Client: How does a binder grip a greasy patch ringed by charge? My target is ribosomal protein L7Ae from Thermanaeromonas.

Target sequence: MERKVREIFGLALRARKLAWGARAVKAGLKKGEIHFVWIAKDASSRLQEDFQQACRRAGVKIAIGGTKQELGCALGKEPCAVIGLKDIGFASLIQQALKGVDGKSLR

Starting binder: SEEELVEKYLEELERLYRDFERYLEKLKNKELREQALSQAEAFFNLAKNAIREAPYDEEEDEGGLSPEERYEEVLEAFKEFLEEEIEDIKEEQQ

Predicted structure:
Amino acid sequence: MERKVREIFGLALRARKLAWGARAVKAGLKKGEIHFVWIAKDASSRLQEDFQQACRRAGVKIAIGGTKQELGCALGKEPCAVIGLKDIGFASLIQQALKGVDGKSLR
Amino acid sequence: SEEELVEKYLEELERLYRDFERYLEKLKNKELREQALSQAEAFFNLAKNAIREAPYDEEEDEGGLSPEERYEEVLEAFKEFLEEEIEDIKEEQQ
């Protein structure tokens, strides 16, 4: 996971604009509070498919990357499969950073 | 005081941002400069808000960090973000 992405997640956590864990992120998607989702590449295929569908229905962008261990480390917490950004500013910043890296990773 | 602590970290964030602006003024590639400034400004504003909102939750044990430890982590996150931007800029200019 790229350093810029890790720093954005860390800041979102400190700003209380981060939902962590599949249950919190799914609930936030249903409420319209989530503006970007990140899911670990070692999350189960079923979980990945579930969140891709949920994000499509909500019009929310999703990225797949890193391991559960890496996501947990970035948050200073236990391994985590799914995180969501609860703020449009954070969502815009991370998408901008991802475009700078490869220019085609977002859908 | 809590207000003095908040102001201390806001001033440090602003110093980092202004130093980065000065670095960017030296770039000949206008598109890189504008892109880097946009990202840095966005992070800077989000970081300021993170610090300003934290005093209202001082009594909560959020992730096991004290308010000052949280502010220090915000400042370090901005530092690391800016350092990564500088590294990316150097790679793009090669």
């Amino acid at each position: 996971m790229e350093r810029k992405v890790r720093e954005i997640f860390g800041l979102a956590l400190r700003a209380r604009k981060l939902a962590w864990g599949a249950r919190a992120v799914k609930a936030g998607l249903k409420k319209g509070e989530i503006h970007f989702v990140w899911i670990a590449k070692d999350a189960s295929s079923r979980l990945q498919e579930d969140f891709q569908q949920a994000c499509r229905r909500a019009g929310v962008k999703i990225a797949i990357g890193g391991t559960k261990q890496e996501l947990g480390c970035a948050l200073g917490k236990e391994p985590c499969a799914v995180i969501g950004l609860k703020d449009i500013g954070f969502a815009s910043l991370i998408q901008q950073a991802l475009k700078g890296v490869d220019g085609k990773s977002l859908r | 005081s809590e207000e003095e602590l908040v102001e201390k970290y806001l001033e440090e964030l602003e110093r980092l941002y202004r130093d980065f602006e000065r670095y960017l003024e030296k770039l000949k590639n206008k598109e890189l400069r504008e892109q880097a400034l946009s990202q840095a400004e966005a992070f800077f504003n989000l970081a300021k808000n993170a610090i300003r909102e934290a005093p209202y939750d001082e009594e909560e044990d959020e992730g096991g960090l004290s308010p000052e430890e949280r502010y220090e982590e915000v400042l370090e996150a901005f530092k690391e973000f800016l350092e990564e931007e500088i590294e990316d800029i150097k790679e793009e200019q090669q």

Consultant: It must cover the target's I8, L11, F90 and L93 while accommodating basic R3, K4, R14 and R16 and acidic E2 and E7. The binder approaches mainly with helices 2 and 4. All structures and binding effects here are computed, not observed.

Client: Could Q39E/E80Q weaken the interaction?

Consultant: Yes, it likely weakens it. In binder helix 2, E39 gains a salt bridge to target K4 and keeps touching Q96, but leaves L93. In helix 4, Q80 removes a negative charge beside target E7. These contacts don't readily explain the loss.

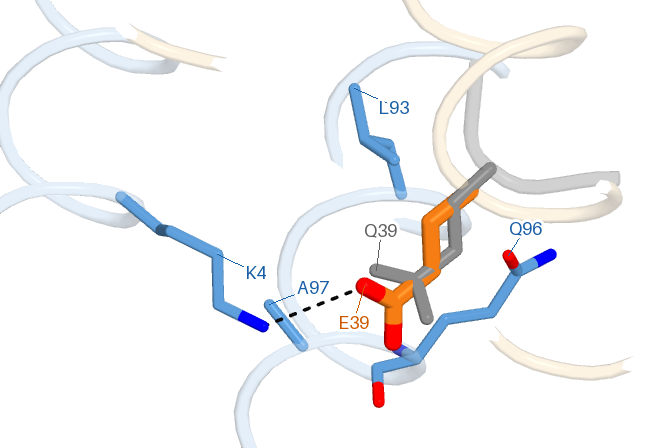
Q39E near target K4, L93 and Q96, with the old side chain gray, the new one orange and target residues blue. Dashes in these pictures mark polar contacts in a single prediction; the text follows the consensus of the predictions, so the two can differ.

Client: Is E80Q alone a stronger binder than the baseline, or a weaker one?

Consultant: Neither; it is predicted to bind equivalently. The amide still touches target E7, but binder E84 now sits near that acid, perhaps offsetting the relief. This points to Q39E as the previous design's liability.

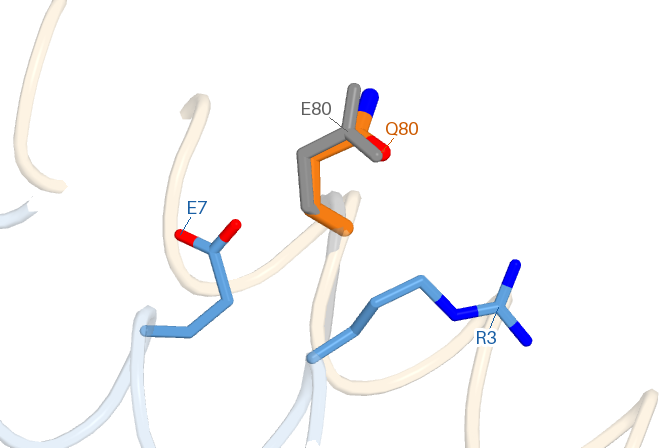
E80Q beside target R3 and E7.

Client: Should I expect D57E/E62F to leave binding intact, or change it?

Consultant: Expect a change for the worse. Binder loop position 57 only grazes target R16 with either acid. In helix 3, F62 reaches R16, where E62 had no lasting contact, while binder R70 leaves R14 and R16. Neither edit can be singled out.

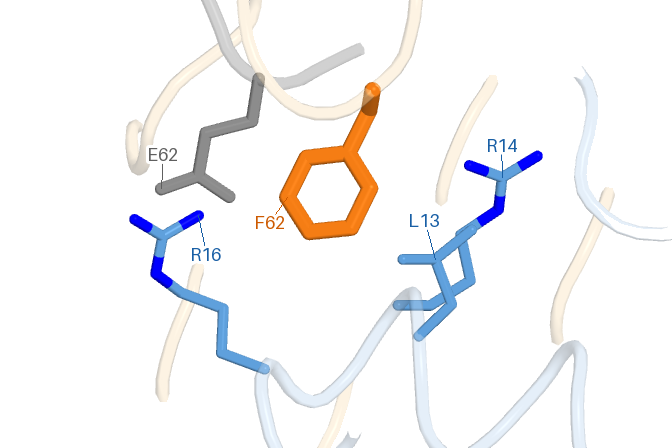
E62F near target L13, R14 and R16.

Client: Could A77F give the binder a tighter hold?

Consultant: Yes, a tighter predicted hold. The alanine in helix 4 only brushed target E7, whereas the ring lies against G10 and L11. Glycine has no side chain, so it probably leaves a hollow that phenylalanine fills. Although binder R70 loses contact with R14, this becomes the baseline.

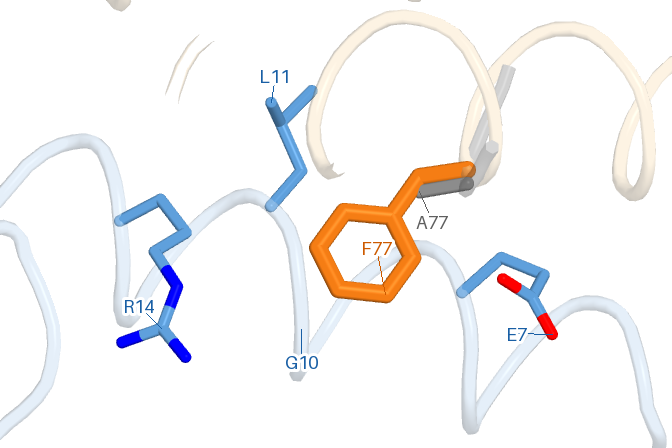
A77F among target E7, G10, L11 and R14.

Client: So if I introduce Q39P/E60D, does binding go down?

Consultant: No, it holds steady in the prediction. Proline largely withdraws from target L93 and Q96, while D60 in helix 3 adds a salt bridge to its neighbor, target R16. The effects may cancel, or both may be small.

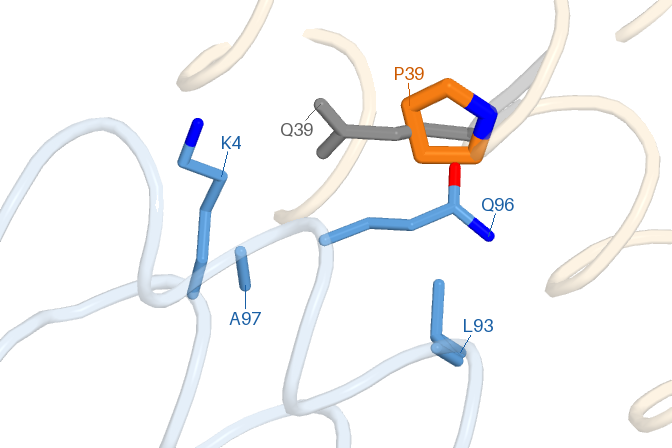
Q39P near target K4, L93 and Q96.

Client: Does A47I/D88Y cost us anything?

Consultant: Yes, much of the predicted binding. Binder A47 in helix 2 rested against target L11, and D88 in helix 4 paired with K4. One edit adds bulk and the other removes a charge, but the variant cannot be placed reliably, so its contacts are unknown.

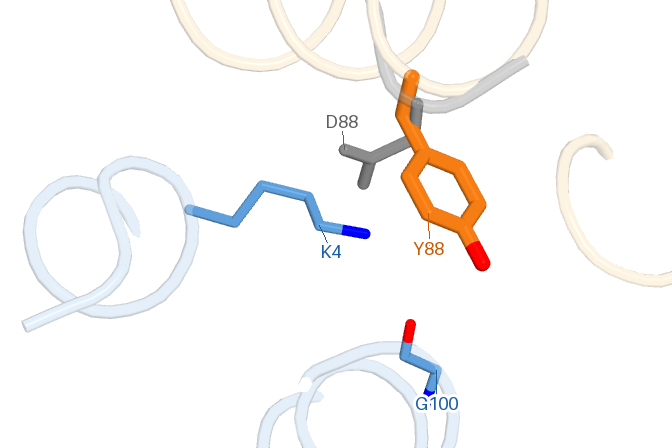
D88Y near target K4 and G100, with the variant overlaid on the earlier design's pose.

Client: Could A47L by itself weaken the interaction?

Consultant: Yes, it likely weakens it severely, again without a trustworthy pose. Alanine's methyl group already meets target L11, so I infer there is no room for leucine or isoleucine, however well their greasy character suits the patch.

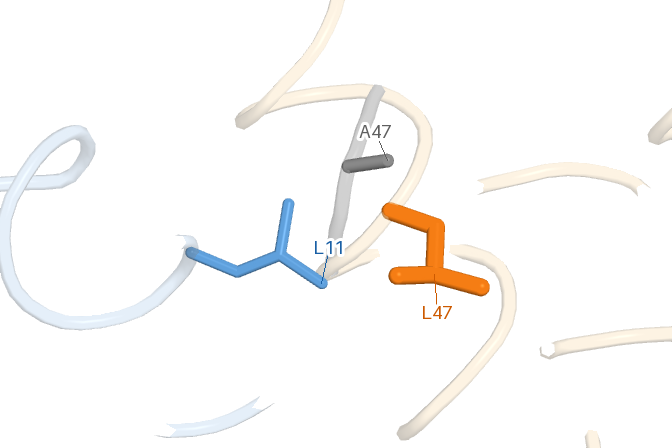
A47L beside target L11.

Client: Is E73R/F77A stronger or weaker than the baseline?

Consultant: Far weaker, by prediction. In helix 4, R73 replaces a salt bridge to target R14 with two positive charges side by side, and A77 uncovers G10 and L11. Salt bridges gained elsewhere, to target R3 and R16, don't compensate.

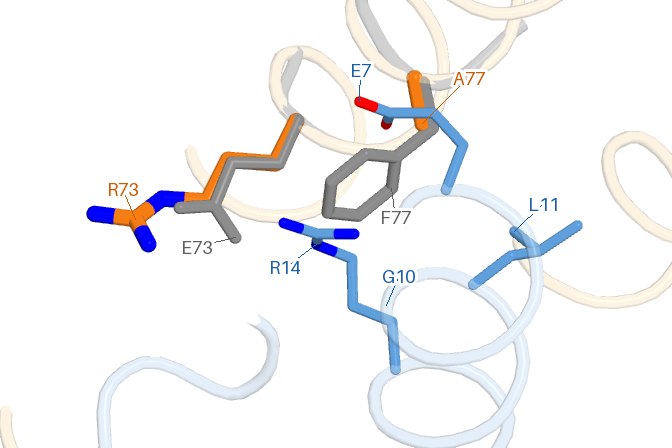
E73R and F77A near target E7, G10, L11 and R14.

Client: Should F77H/F81D leave binding intact?

Consultant: Expect a large change for the worse, with no dependable pose. Binder F77 covered target G10 and L11, while F81, one turn along, covered K4, E7 and I8. Histidine is more polar and aspartate is costly to bury, so both plausibly suit this surface poorly.

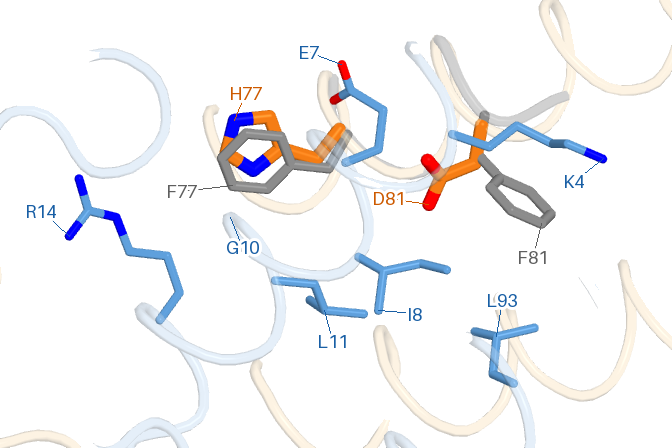
F77H and F81D near target K4, E7, I8, G10 and L11, with the variant overlaid on the earlier design's pose.

Client: Could E80N/E84I tighten the hold?

Consultant: Yes, the modelled hold is tighter. N80 hydrogen-bonds to target E7 instead of repelling it. Further along helix 4, I84 keeps contact with R3 and K4, whose long carbon stems can suit a nonpolar neighbor, and removes an acid near E2. Binder P55 gains a backbone hydrogen bond to R16, while D88 loses its K4 salt bridge. The edits share the credit, and both join the baseline.

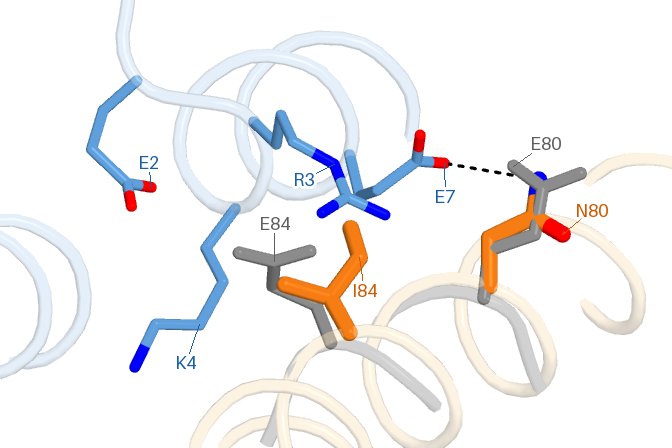
E80N and E84I near target E2, R3, K4 and E7.

Client: If I introduce R70T/F81I, does binding drop?

Consultant: Yes, it is predicted to drop. In helix 4, T70 touches target R14 and ends the repulsion with R16, but I81 keeps only E7 and I8, losing K4. Binder F43 also leaves E7 and L11, and S38 loses its hydrogen bond to Q96. The smaller side chain at 81 may unsettle neighboring packing.

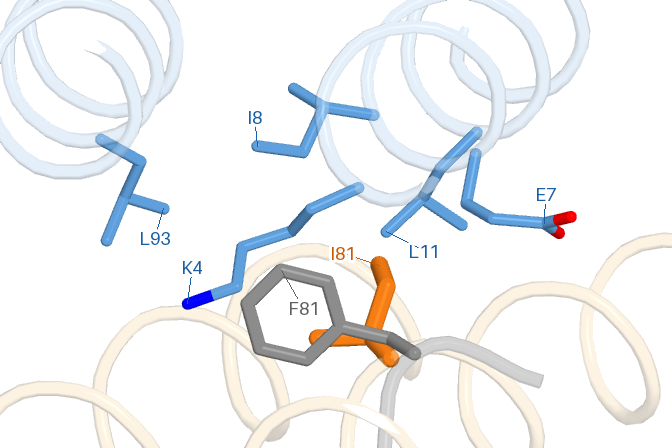
F81I among target K4, E7, I8, L11 and L93.

Client: Does G63D cost any binding?

Consultant: No cost is predicted, and no gain. The glycine in helix 3 had no lasting contact; aspartate pairs with target R14 and K77, while binder P55 loses its bond to R16. Exposed salt bridges compete with water, which may limit their value.

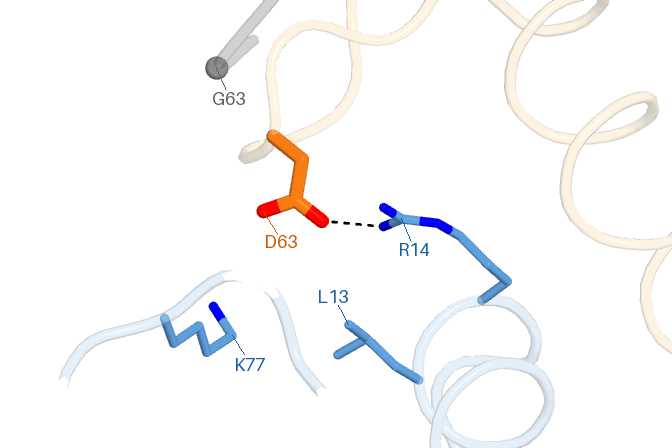
G63D near target L13, R14 and K77.

Client: Could E73D/E85D weaken the interaction?

Consultant: Yes, it likely weakens it greatly. Both helix 4 acids shorten by one carbon. D85 keeps the salt bridge to target K4, but D73 merely touches R14, losing its bridge, and binder N80 loses its bond to E7. Reach may matter, and aspartate also favors helices less than glutamate.

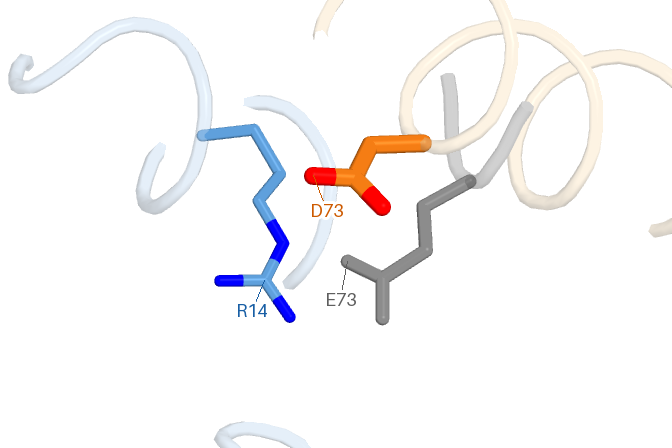
E73D beside target R14.

Client: Which describes E60F/F81T, stronger or weaker?

Consultant: A much weaker predicted binder. F60 trades a salt bridge with target R16 for simple contact. T81 touches only E7, abandoning K4 and I8, and binder S38 and Q39 lose hydrogen bonds to Q96 and K4. Every replacement of F81 has fared poorly, though always alongside another edit.

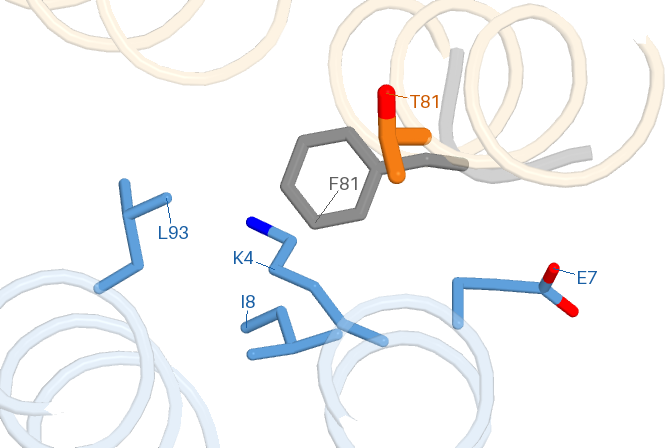
F81T near target K4, E7, I8 and L93.

Client: Should I expect E62D to change binding?

Consultant: It should leave it intact. Neither acid at this helix 3 position keeps a contact with the target, so shortening it has little to disturb.

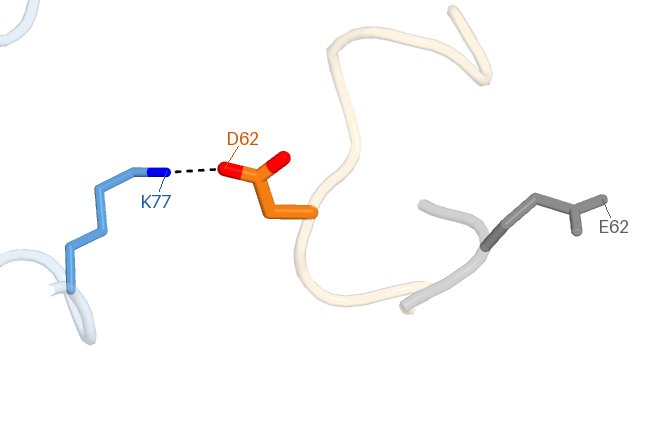
E62D near target K77, with the old binder overlaid on the new pose.

Client: Could A42L give a tighter hold?

Consultant: No, the computed hold stays similar. Alanine in helix 2 hardly reached target L93, while leucine meets both S92 and L93. There seems to be room here, but filling it earns little.

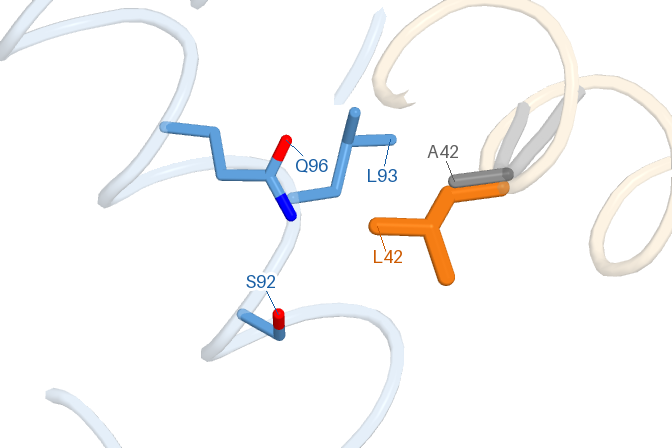
A42L beside target S92, L93 and Q96.

Client: And with R33A, does binding go down?

Consultant: No, it should hold steady. This helix 2 position stays clear of the target as either arginine or alanine.

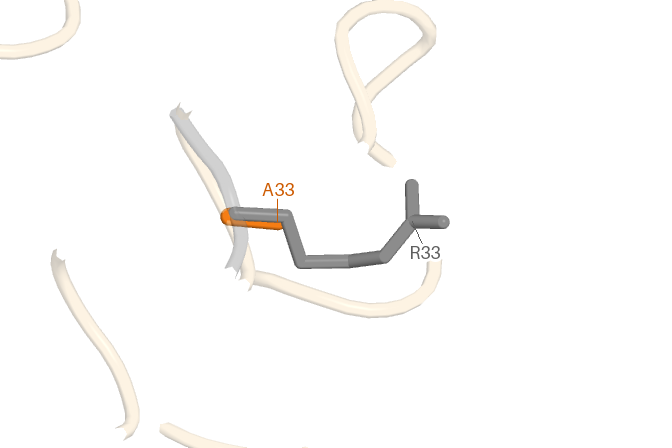
R33A, with no target residue close enough to be drawn.

Client: Does A42W/D57L cost us anything?

Consultant: Yes, predicted binding falls sharply. W42 spreads over target G89, S92 and L93, but binder L46 loses L93. L57 still touches target R16, without aspartate's complementary charge, and binder P55 loses its bond there. Tryptophan may crowd its neighbor, though the loop edit could also be responsible.

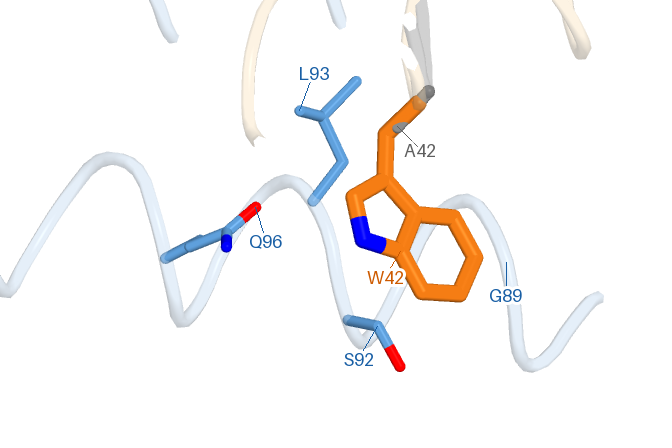
A42W against target G89, S92, L93 and Q96.

Client: Which design comes out best overall?

Consultant: The one carrying A77F/E80N/E84I, predicted to bind far better than the start, with a confidently modelled interface.

Final binder: SEEELVEKYLEELERLYRDFERYLEKLKNKELREQALSQAEAFFNLAKNAIREAPYDEEEDEGGLSPEERYEEVLEFFKNFLEIEIEDIKEEQQ

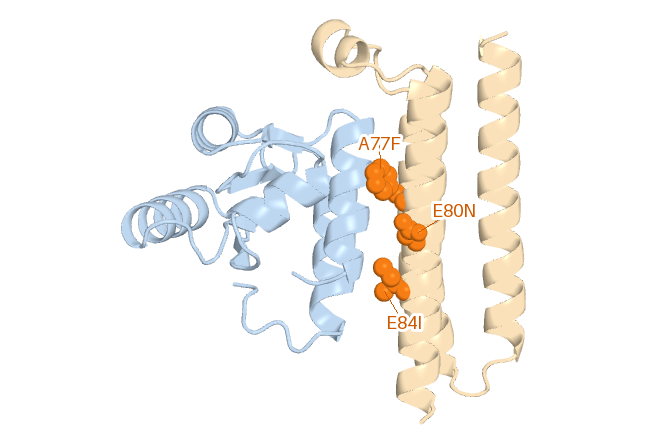
The final complex, with the target pale blue, the binder pale orange and side chains that differ from the start as orange spheres.

Client: So what does this target want from a binder?

Consultant: The predictions favor a closely fitted nonpolar center: binder F43 and L46 against the patch around target L93, a small A47 and V74 against L11, F77 over G10 and L11, and F81 over I8. At the rim, they favor N80 and I84 together, facing target E7, R3 and K4, and glutamates at 73 and 85 reaching R14 and K4. Binder E60 and D61 meet R16, though added rim salt bridges brought no clear gain.

They disfavor bulk at 47 most directly. From paired edits, they also suggest avoiding smaller or polar replacements at 77 and 81, a shortened or positive side chain at 73, glutamate at 39, and tryptophan at 42 combined with leucine at 57.